The binder covers a patch of loops and a few neighbouring strand residues on a Streptomyces protein of peptidase inhibitor family I36. It is a 112-residue nanobody, numbered sequentially rather than by an antibody scheme. All structures and binding effects here come from evaluating computer-modelled interfaces, not from measurement.

Target: MTSIKIRTFAVALATIGATTLTASSAQAAQQGYDCDTGYVCFYSGPNGTGTRCAWLVDDPDWQGGNIQCNAFSVPRSIYNMGVAGYPDHIAYYQETDYVNRKGCTAPGQYGNLAGTYSIRSHKWHRSC

Starting nanobody: EVQLVESGGGLVQAGGSLRLSCVASGITIRDHILAWYRQPPGNERDWVATIYKDILRYADSVKGRFTVSRDNAKNTLYLQMNSLEPEDTATYYCWDRQTDIWGQGTLVTVSS

The predicted pose of the binder on its target:
Amino acid sequence: MTSIKIRTFAVALATIGATTLTASSAQAAQQGYDCDTGYVCFYSGPNGTGTRCAWLVDDPDWQGGNIQCNAFSVPRSIYNMGVAGYPDHIAYYQETDYVNRKGCTAPGQYGNLAGTYSIRSHKWHRSC
Amino acid sequence: EVQLVESGGGLVQAGGSLRLSCVASGITIRDHILAWYRQPPGNERDWVATIYKDILRYADSVKGRFTVSRDNAKNTLYLQMNSLEPEDTATYYCWDRQTDIWGQGTLVTVSS
Repeated sequence: MTSIKIRTFAVALATIGATTLTASSAQAAQQGYDCDTGYVCFYSGPNGTGTRCAWLVDDPDWQGGNIQCNAFSVPRSIYNMGVAGYPDHIAYYQETDYVNRKGCTAPGQYGNLAGTYSIRSHKWHRSC
Repeated sequence: EVQLVESGGGLVQAGGSLRLSCVASGITIRDHILAWYRQPPGNERDWVATIYKDILRYADSVKGRFTVSRDNAKNTLYLQMNSLEPEDTATYYCWDRQTDIWGQGTLVTVSS
């Protein structure tokens, strides 16, 4: 049985030092991103490549406490698959306990990060 | 008004079991992303377990000993804790991601 592929083009262009596209999940998968509904996913490589870390909830310390994922400290890309109607924006921070915010993504956003800073925590918010 | 209320904590010997409950009111918790966290004395609040639909996630320190579950008819989240160890001593909190509401916590003390 042949599946019909629906292709959507993203138009959003990134901020300083990063390129962030707003696209459907099909467009993100075509670009190489893999992230399940409800999660935020960070990747050790650009364009959704490398090792993936995925979270459903907040993490006040990627490297401490009960580890949810600590495979890398300097993420190179991100895909936010947050559920609409929840706090569905992801802020990420250089320090533990949501200190020194480095960026924020809306649901459906994916793209490369600068790769010049470590991230130690993230938190779900209703807006950026 | 949305509330989450934990209960079931107490003093237990190492190797014992407890079942914690988190009763929700003001919301229906079906299809919510729900989690248990714990705060050991003098330490930061740590993630323990998450439930979303049929997805269950556990911290490595509790995997195989703790089970998270939900009873939609009773609007209640559970944490079954078996083979308890002194390092499990903490105040346990439930959390609902959709509302960003925490419960007030229930204390679990595991004696050696």

Residues belong to the binder unless marked as the target's. Each candidate modifies the working design, initially the starting nanobody, and substitutions carry forward only where stated.

## Candidate 1

Problem: Would Q98M, in CDR3, be preferred over the working design for engaging the target?

Solution: Yes, it is predicted to bind better, and it becomes the working design. Q98 rests against target Y86, and its backbone hydrogen-bonds to target R126. Methionine keeps both contacts and also reaches target G85. A flexible, nonpolar side chain probably suits this aromatic surface better than an amide.

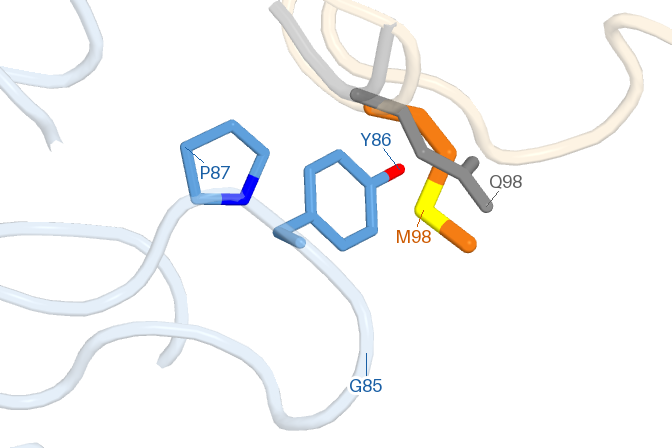
Q98M beside target G85, Y86 and P87, with the old side chain gray, the new one orange and target residues blue. Only one of the repeated predictions is pictured each time, with dashes for its possible hydrogen bonds; the text counts only contacts that most of the models share.

## Candidate 2

Problem: Does A35L/I55V gain or lose affinity?

Solution: It loses a great deal of predicted affinity. A35 in CDR1 grazes target V57, and I55 in CDR2 leans on target Y39. The variant cannot be placed reliably, so crowding by leucine and lost reach with valine are only possibilities.

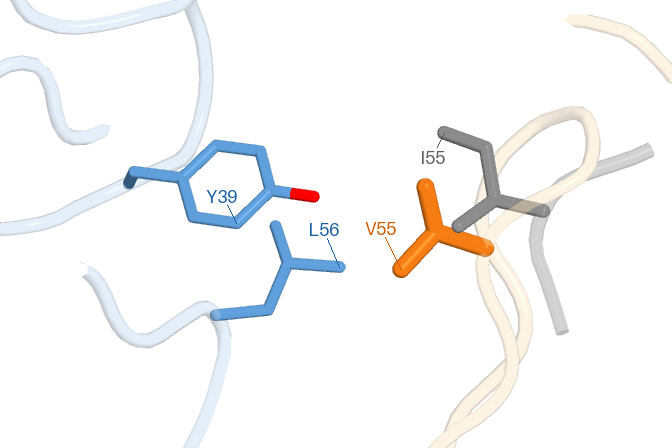
I55V near target Y39 and L56.

## Candidate 3

Problem: Would H32R, in CDR1, be expected to raise or lower binding?

Solution: Raise it greatly, and R32 joins the working design. Both side chains only brush target Y86, so direct contact does not explain the gain. R97 trades its hydrogen bond to the backbone of target G38 for one to that of target P87. D31 loses its backbone bond to target Y86, and I33 leaves target L56. Arginine may act indirectly, by rearranging the binding loops.

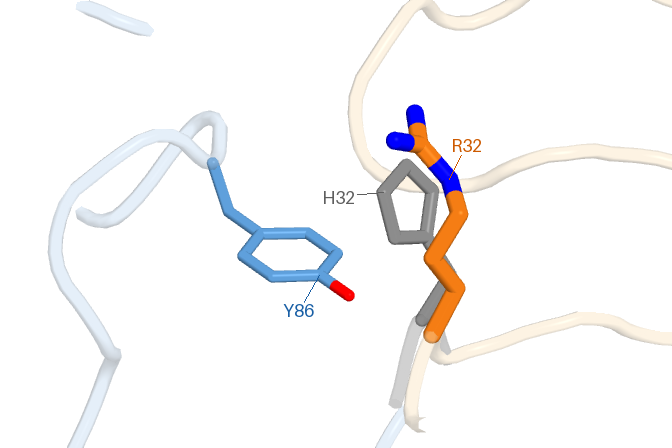
H32R beside target Y86.

## Candidate 4

Problem: Would Y52F/R57E, both in CDR2, be preferred over the working design?

Solution: Yes, modelled binding improves, and both carry forward. Phenylalanine keeps tyrosine's contact with target L56. R57 only skims target Y39 and nearby residues, whereas E57 lies against that tyrosine and hydrogen-bonds to it. A carboxylate is a good partner for a phenolic hydroxyl, but neither substitution can be credited alone.

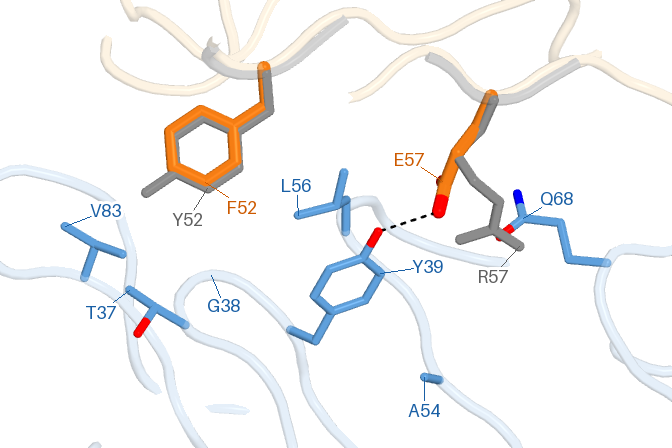
Y52F/R57E among target residues including Y39, L56 and Q68.

## Candidate 5

Problem: Does R97I, in CDR3, gain or lose affinity?

Solution: Predicted affinity falls sharply. R97 hydrogen-bonds to the backbone of target L56 and P87 while lying against target Y86 and W124. Of these, isoleucine retains only Y86, and framework D46 also loses its bonds to target N66. The site appears to need arginine's reach and hydrogen-bond donors.

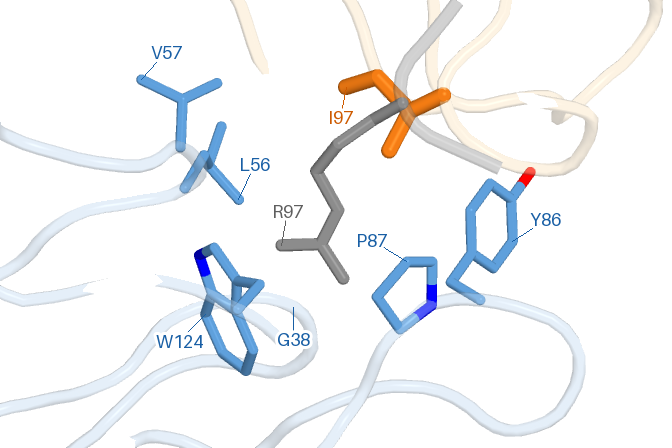
R97I amid target L56, Y86, P87 and W124.

## Candidate 6

Problem: Would D31L/F52M be expected to raise or lower binding?

Solution: Lower it considerably. D31 in CDR1 has only glancing contact with target Y86, while F52 sits against target L56. The pair removes a charge and a ring, but without a trustworthy model of the complex the cause stays open.

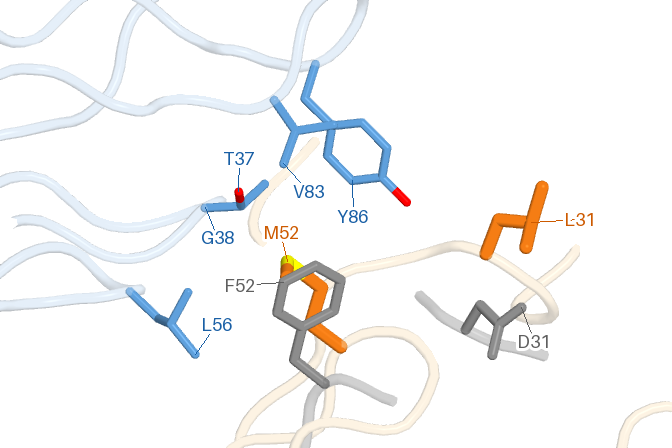
D31L/F52M near target L56, V83 and Y86.

## Candidate 7

Problem: Would T50N, in CDR2, be preferred over the working design?

Solution: No, the working design is predicted to bind better. Threonine contacts target L56, while asparagine meets target V57 instead. A polar amide probably suits these aliphatic neighbours less well than threonine, with its methyl group.

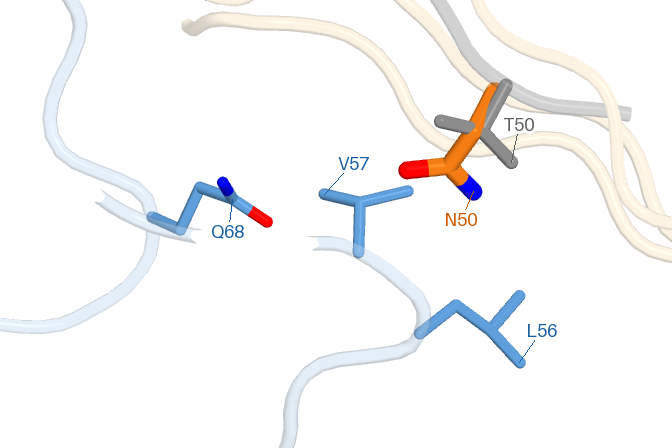
T50N near target L56, V57 and Q68.

## Candidate 8

Problem: Does R32S gain or lose affinity?

Solution: It loses heavily in the prediction. Serine grazes target Y86 just as arginine does, but I33 loses its backbone hydrogen bond to that tyrosine and R97 no longer lies against it. Contacts that vanished with H32R return, which supports an indirect role for R32.

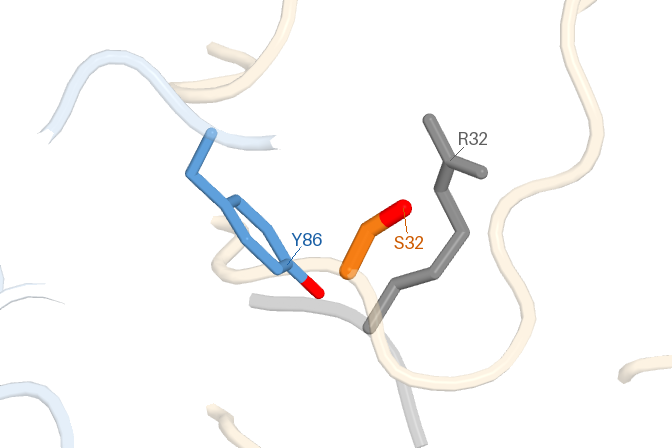
R32S beside target Y86.

## Candidate 9

Problem: Would F52S be expected to raise or lower binding?

Solution: Lower it by a wide margin. The ring rests on target L56, which serine scarcely reaches. New contacts elsewhere, including a hydrogen bond from Y37 to the backbone of target D58, apparently cannot replace that hydrophobic cover.

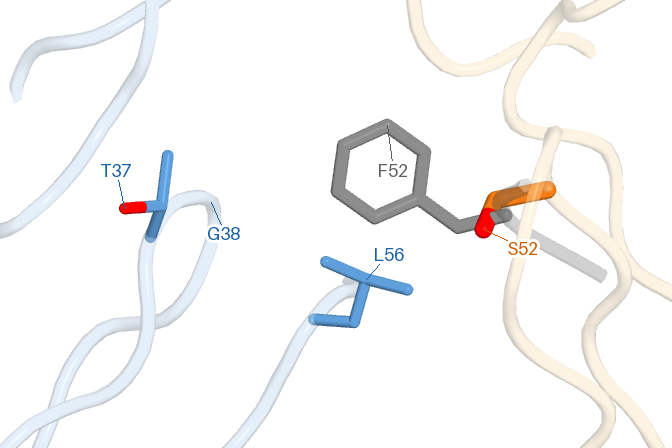
F52S near target T37, G38 and L56.

## Candidate 10

Problem: Would W95N, in CDR3, be preferred over the working design?

Solution: No; neither is predicted to bind appreciably better, and W95 stays. Tryptophan touches target V57, whereas asparagine makes no consistent target contact. R97 picks up target V57, which may compensate for the missing ring.

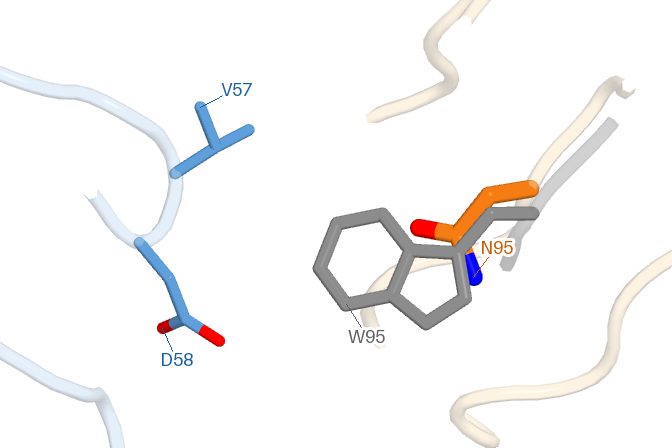
W95N near target V57 and D58.

## Candidate 11

Problem: Does M98H gain or lose affinity?

Solution: Computed affinity drops steeply. Histidine keeps methionine's contacts and even adds a hydrogen bond to the backbone of target G85. However, R97 switches its backbone partner from target P87 back to target G38. The rigid, polar ring may unsettle its neighbour.

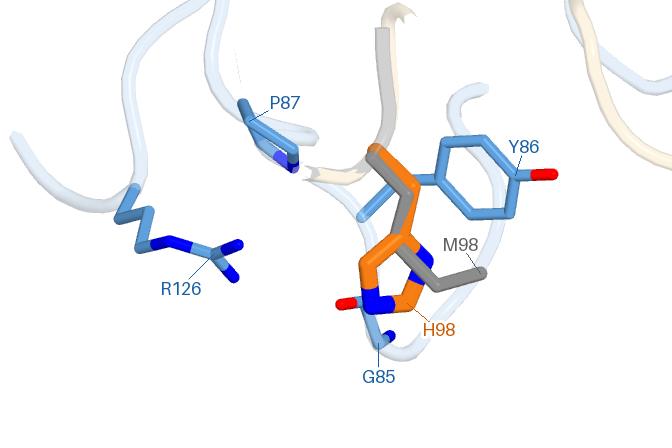
M98H near target G85, Y86, P87 and R126.

## Candidate 12

Problem: Would D31R/R32L be expected to raise or lower binding?

Solution: Lower it greatly. R31 forms a backbone hydrogen bond to target Y86 and L32 presses against it, where their predecessors only brushed it. Yet I33's bond and R97's contact with that tyrosine disappear, and D100 approaches the like-charged target D58. Moving the arginine over by one position does not seem to preserve its effect, though the substitutions cannot be separated.

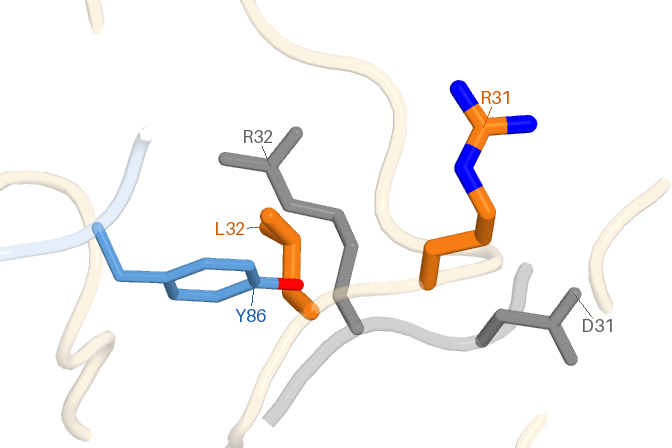
D31R/R32L beside target Y86.

## Candidate 13

Problem: Would I33V, in CDR1, be preferred over the working design?

Solution: No, the working design is predicted to bind far better. Valine keeps isoleucine's contact and backbone hydrogen bond with target Y86 and also touches target L56. The contacts do not explain why removing a single carbon costs so much.

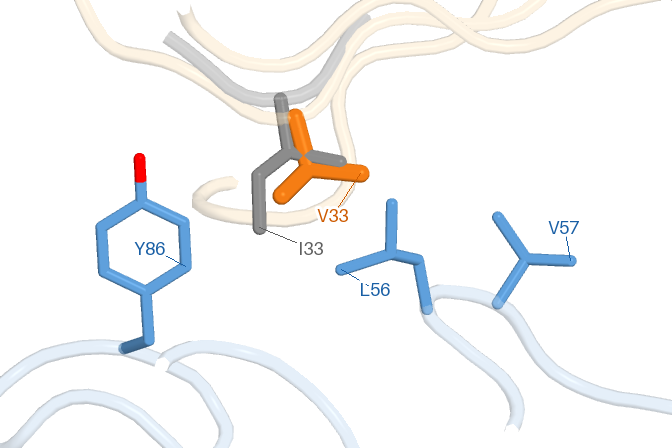
I33V near target L56, V57 and Y86.

## Candidate 14

Problem: Does R32N gain or lose affinity?

Solution: It loses much of its predicted affinity. Asparagine gives up arginine's light touch on target Y86. As with serine, I33's bond and R97's contact with that tyrosine go too, suggesting that a short polar residue cannot support the same loop arrangement.

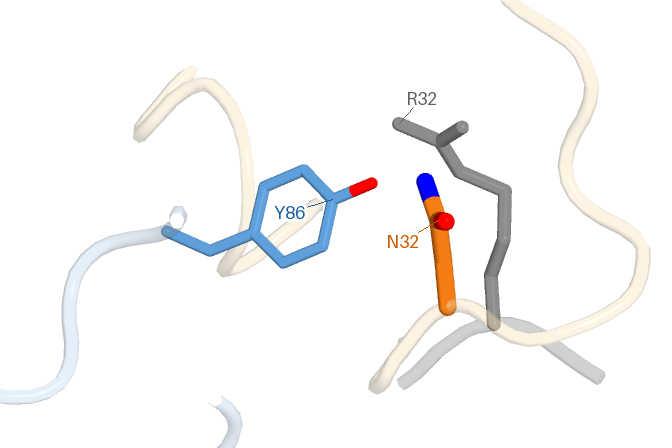
R32N beside target Y86.

## Candidate 15

Problem: Would R32G/T50S be expected to raise or lower binding?

Solution: Lower it substantially. G32 still grazes target Y86, while S50, lacking threonine's methyl group, only skims target L56 and V57. Either change could contribute, since other replacements at each position also fare worse.

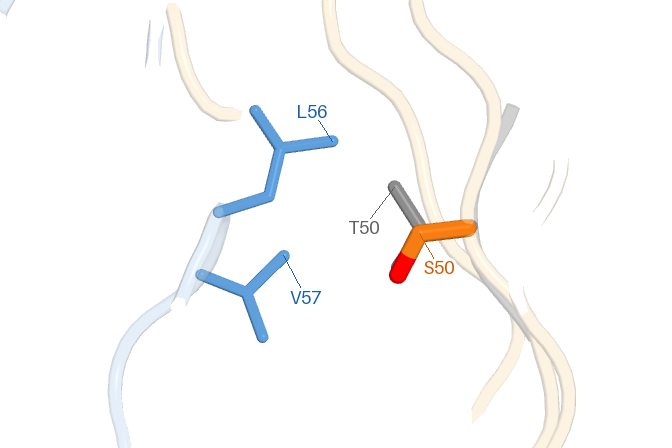
T50S near target L56 and V57.

## Candidate 16

Problem: Would R97Q be preferred over the working design?

Solution: No, its modelled binding is much weaker. Glutamine keeps the bond to the backbone of target L56 and the contact with target Y86, but misses target P87 and W124. A shorter, neutral donor seems unable to span the site.

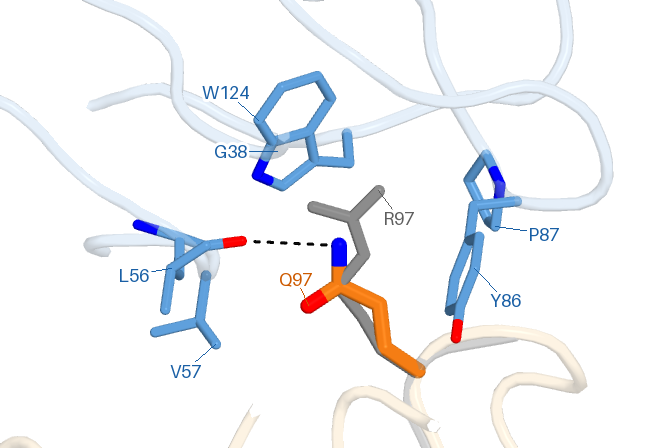
R97Q amid target L56, Y86, P87 and W124.

## Candidate 17

Problem: Does T50E/R97Y gain or lose affinity?

Solution: The predicted loss is large, and no dependable bound arrangement emerges. Glutamate would put a charge beside hydrophobic target L56, and tyrosine probably cannot reproduce arginine's bonds to the target backbone, but both explanations are conjecture.

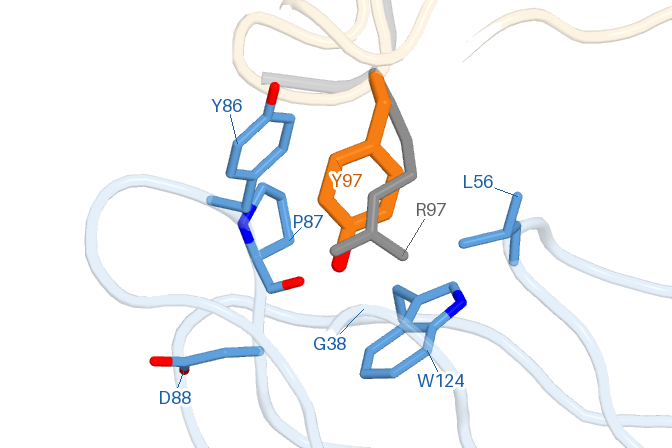
R97Y laid onto the earlier design's pose, near target L56, Y86, P87 and W124.

## What the predictions favor

The best design carries H32R/Y52F/R57E/Q98M. It has a confidently modelled interface and is predicted to bind far better than the starting nanobody.

Final nanobody: EVQLVESGGGLVQAGGSLRLSCVASGITIRDRILAWYRQPPGNERDWVATIFKDILEYADSVKGRFTVSRDNAKNTLYLQMNSLEPEDTATYYCWDRMTDIWGQGTLVTVSS

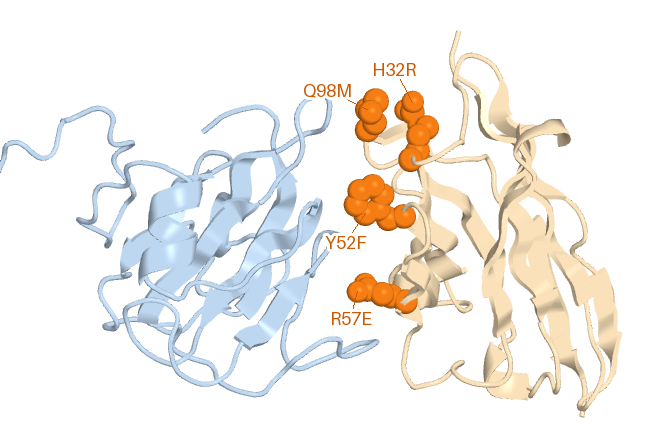
The final complex, with the target pale blue, the binder pale orange and side chains that differ from the start as orange spheres.

Around target Y86, the predictions favor isoleucine at binder position 33, flexible nonpolar methionine at 98, and arginine at 97, which reaches both target backbone groups and target W124. They also favor arginine at 32, despite its minimal direct contact.

Target L56 is best covered by an aromatic ring at 52 and threonine at 50. Glutamate at 57 pairs with target Y39, although its benefit is seen only together with F52. D46, W47, A59 and S61 hold the target loop around N66 and remain untested, while position 95 tolerates asparagine.

The predictions argue against replacing R32 or R97, shrinking the side chains at 33 or 52, and introducing asparagine at 50 or histidine at 98. An added contact is no guarantee of better modelled binding, especially when the arrangement around target Y86 shifts.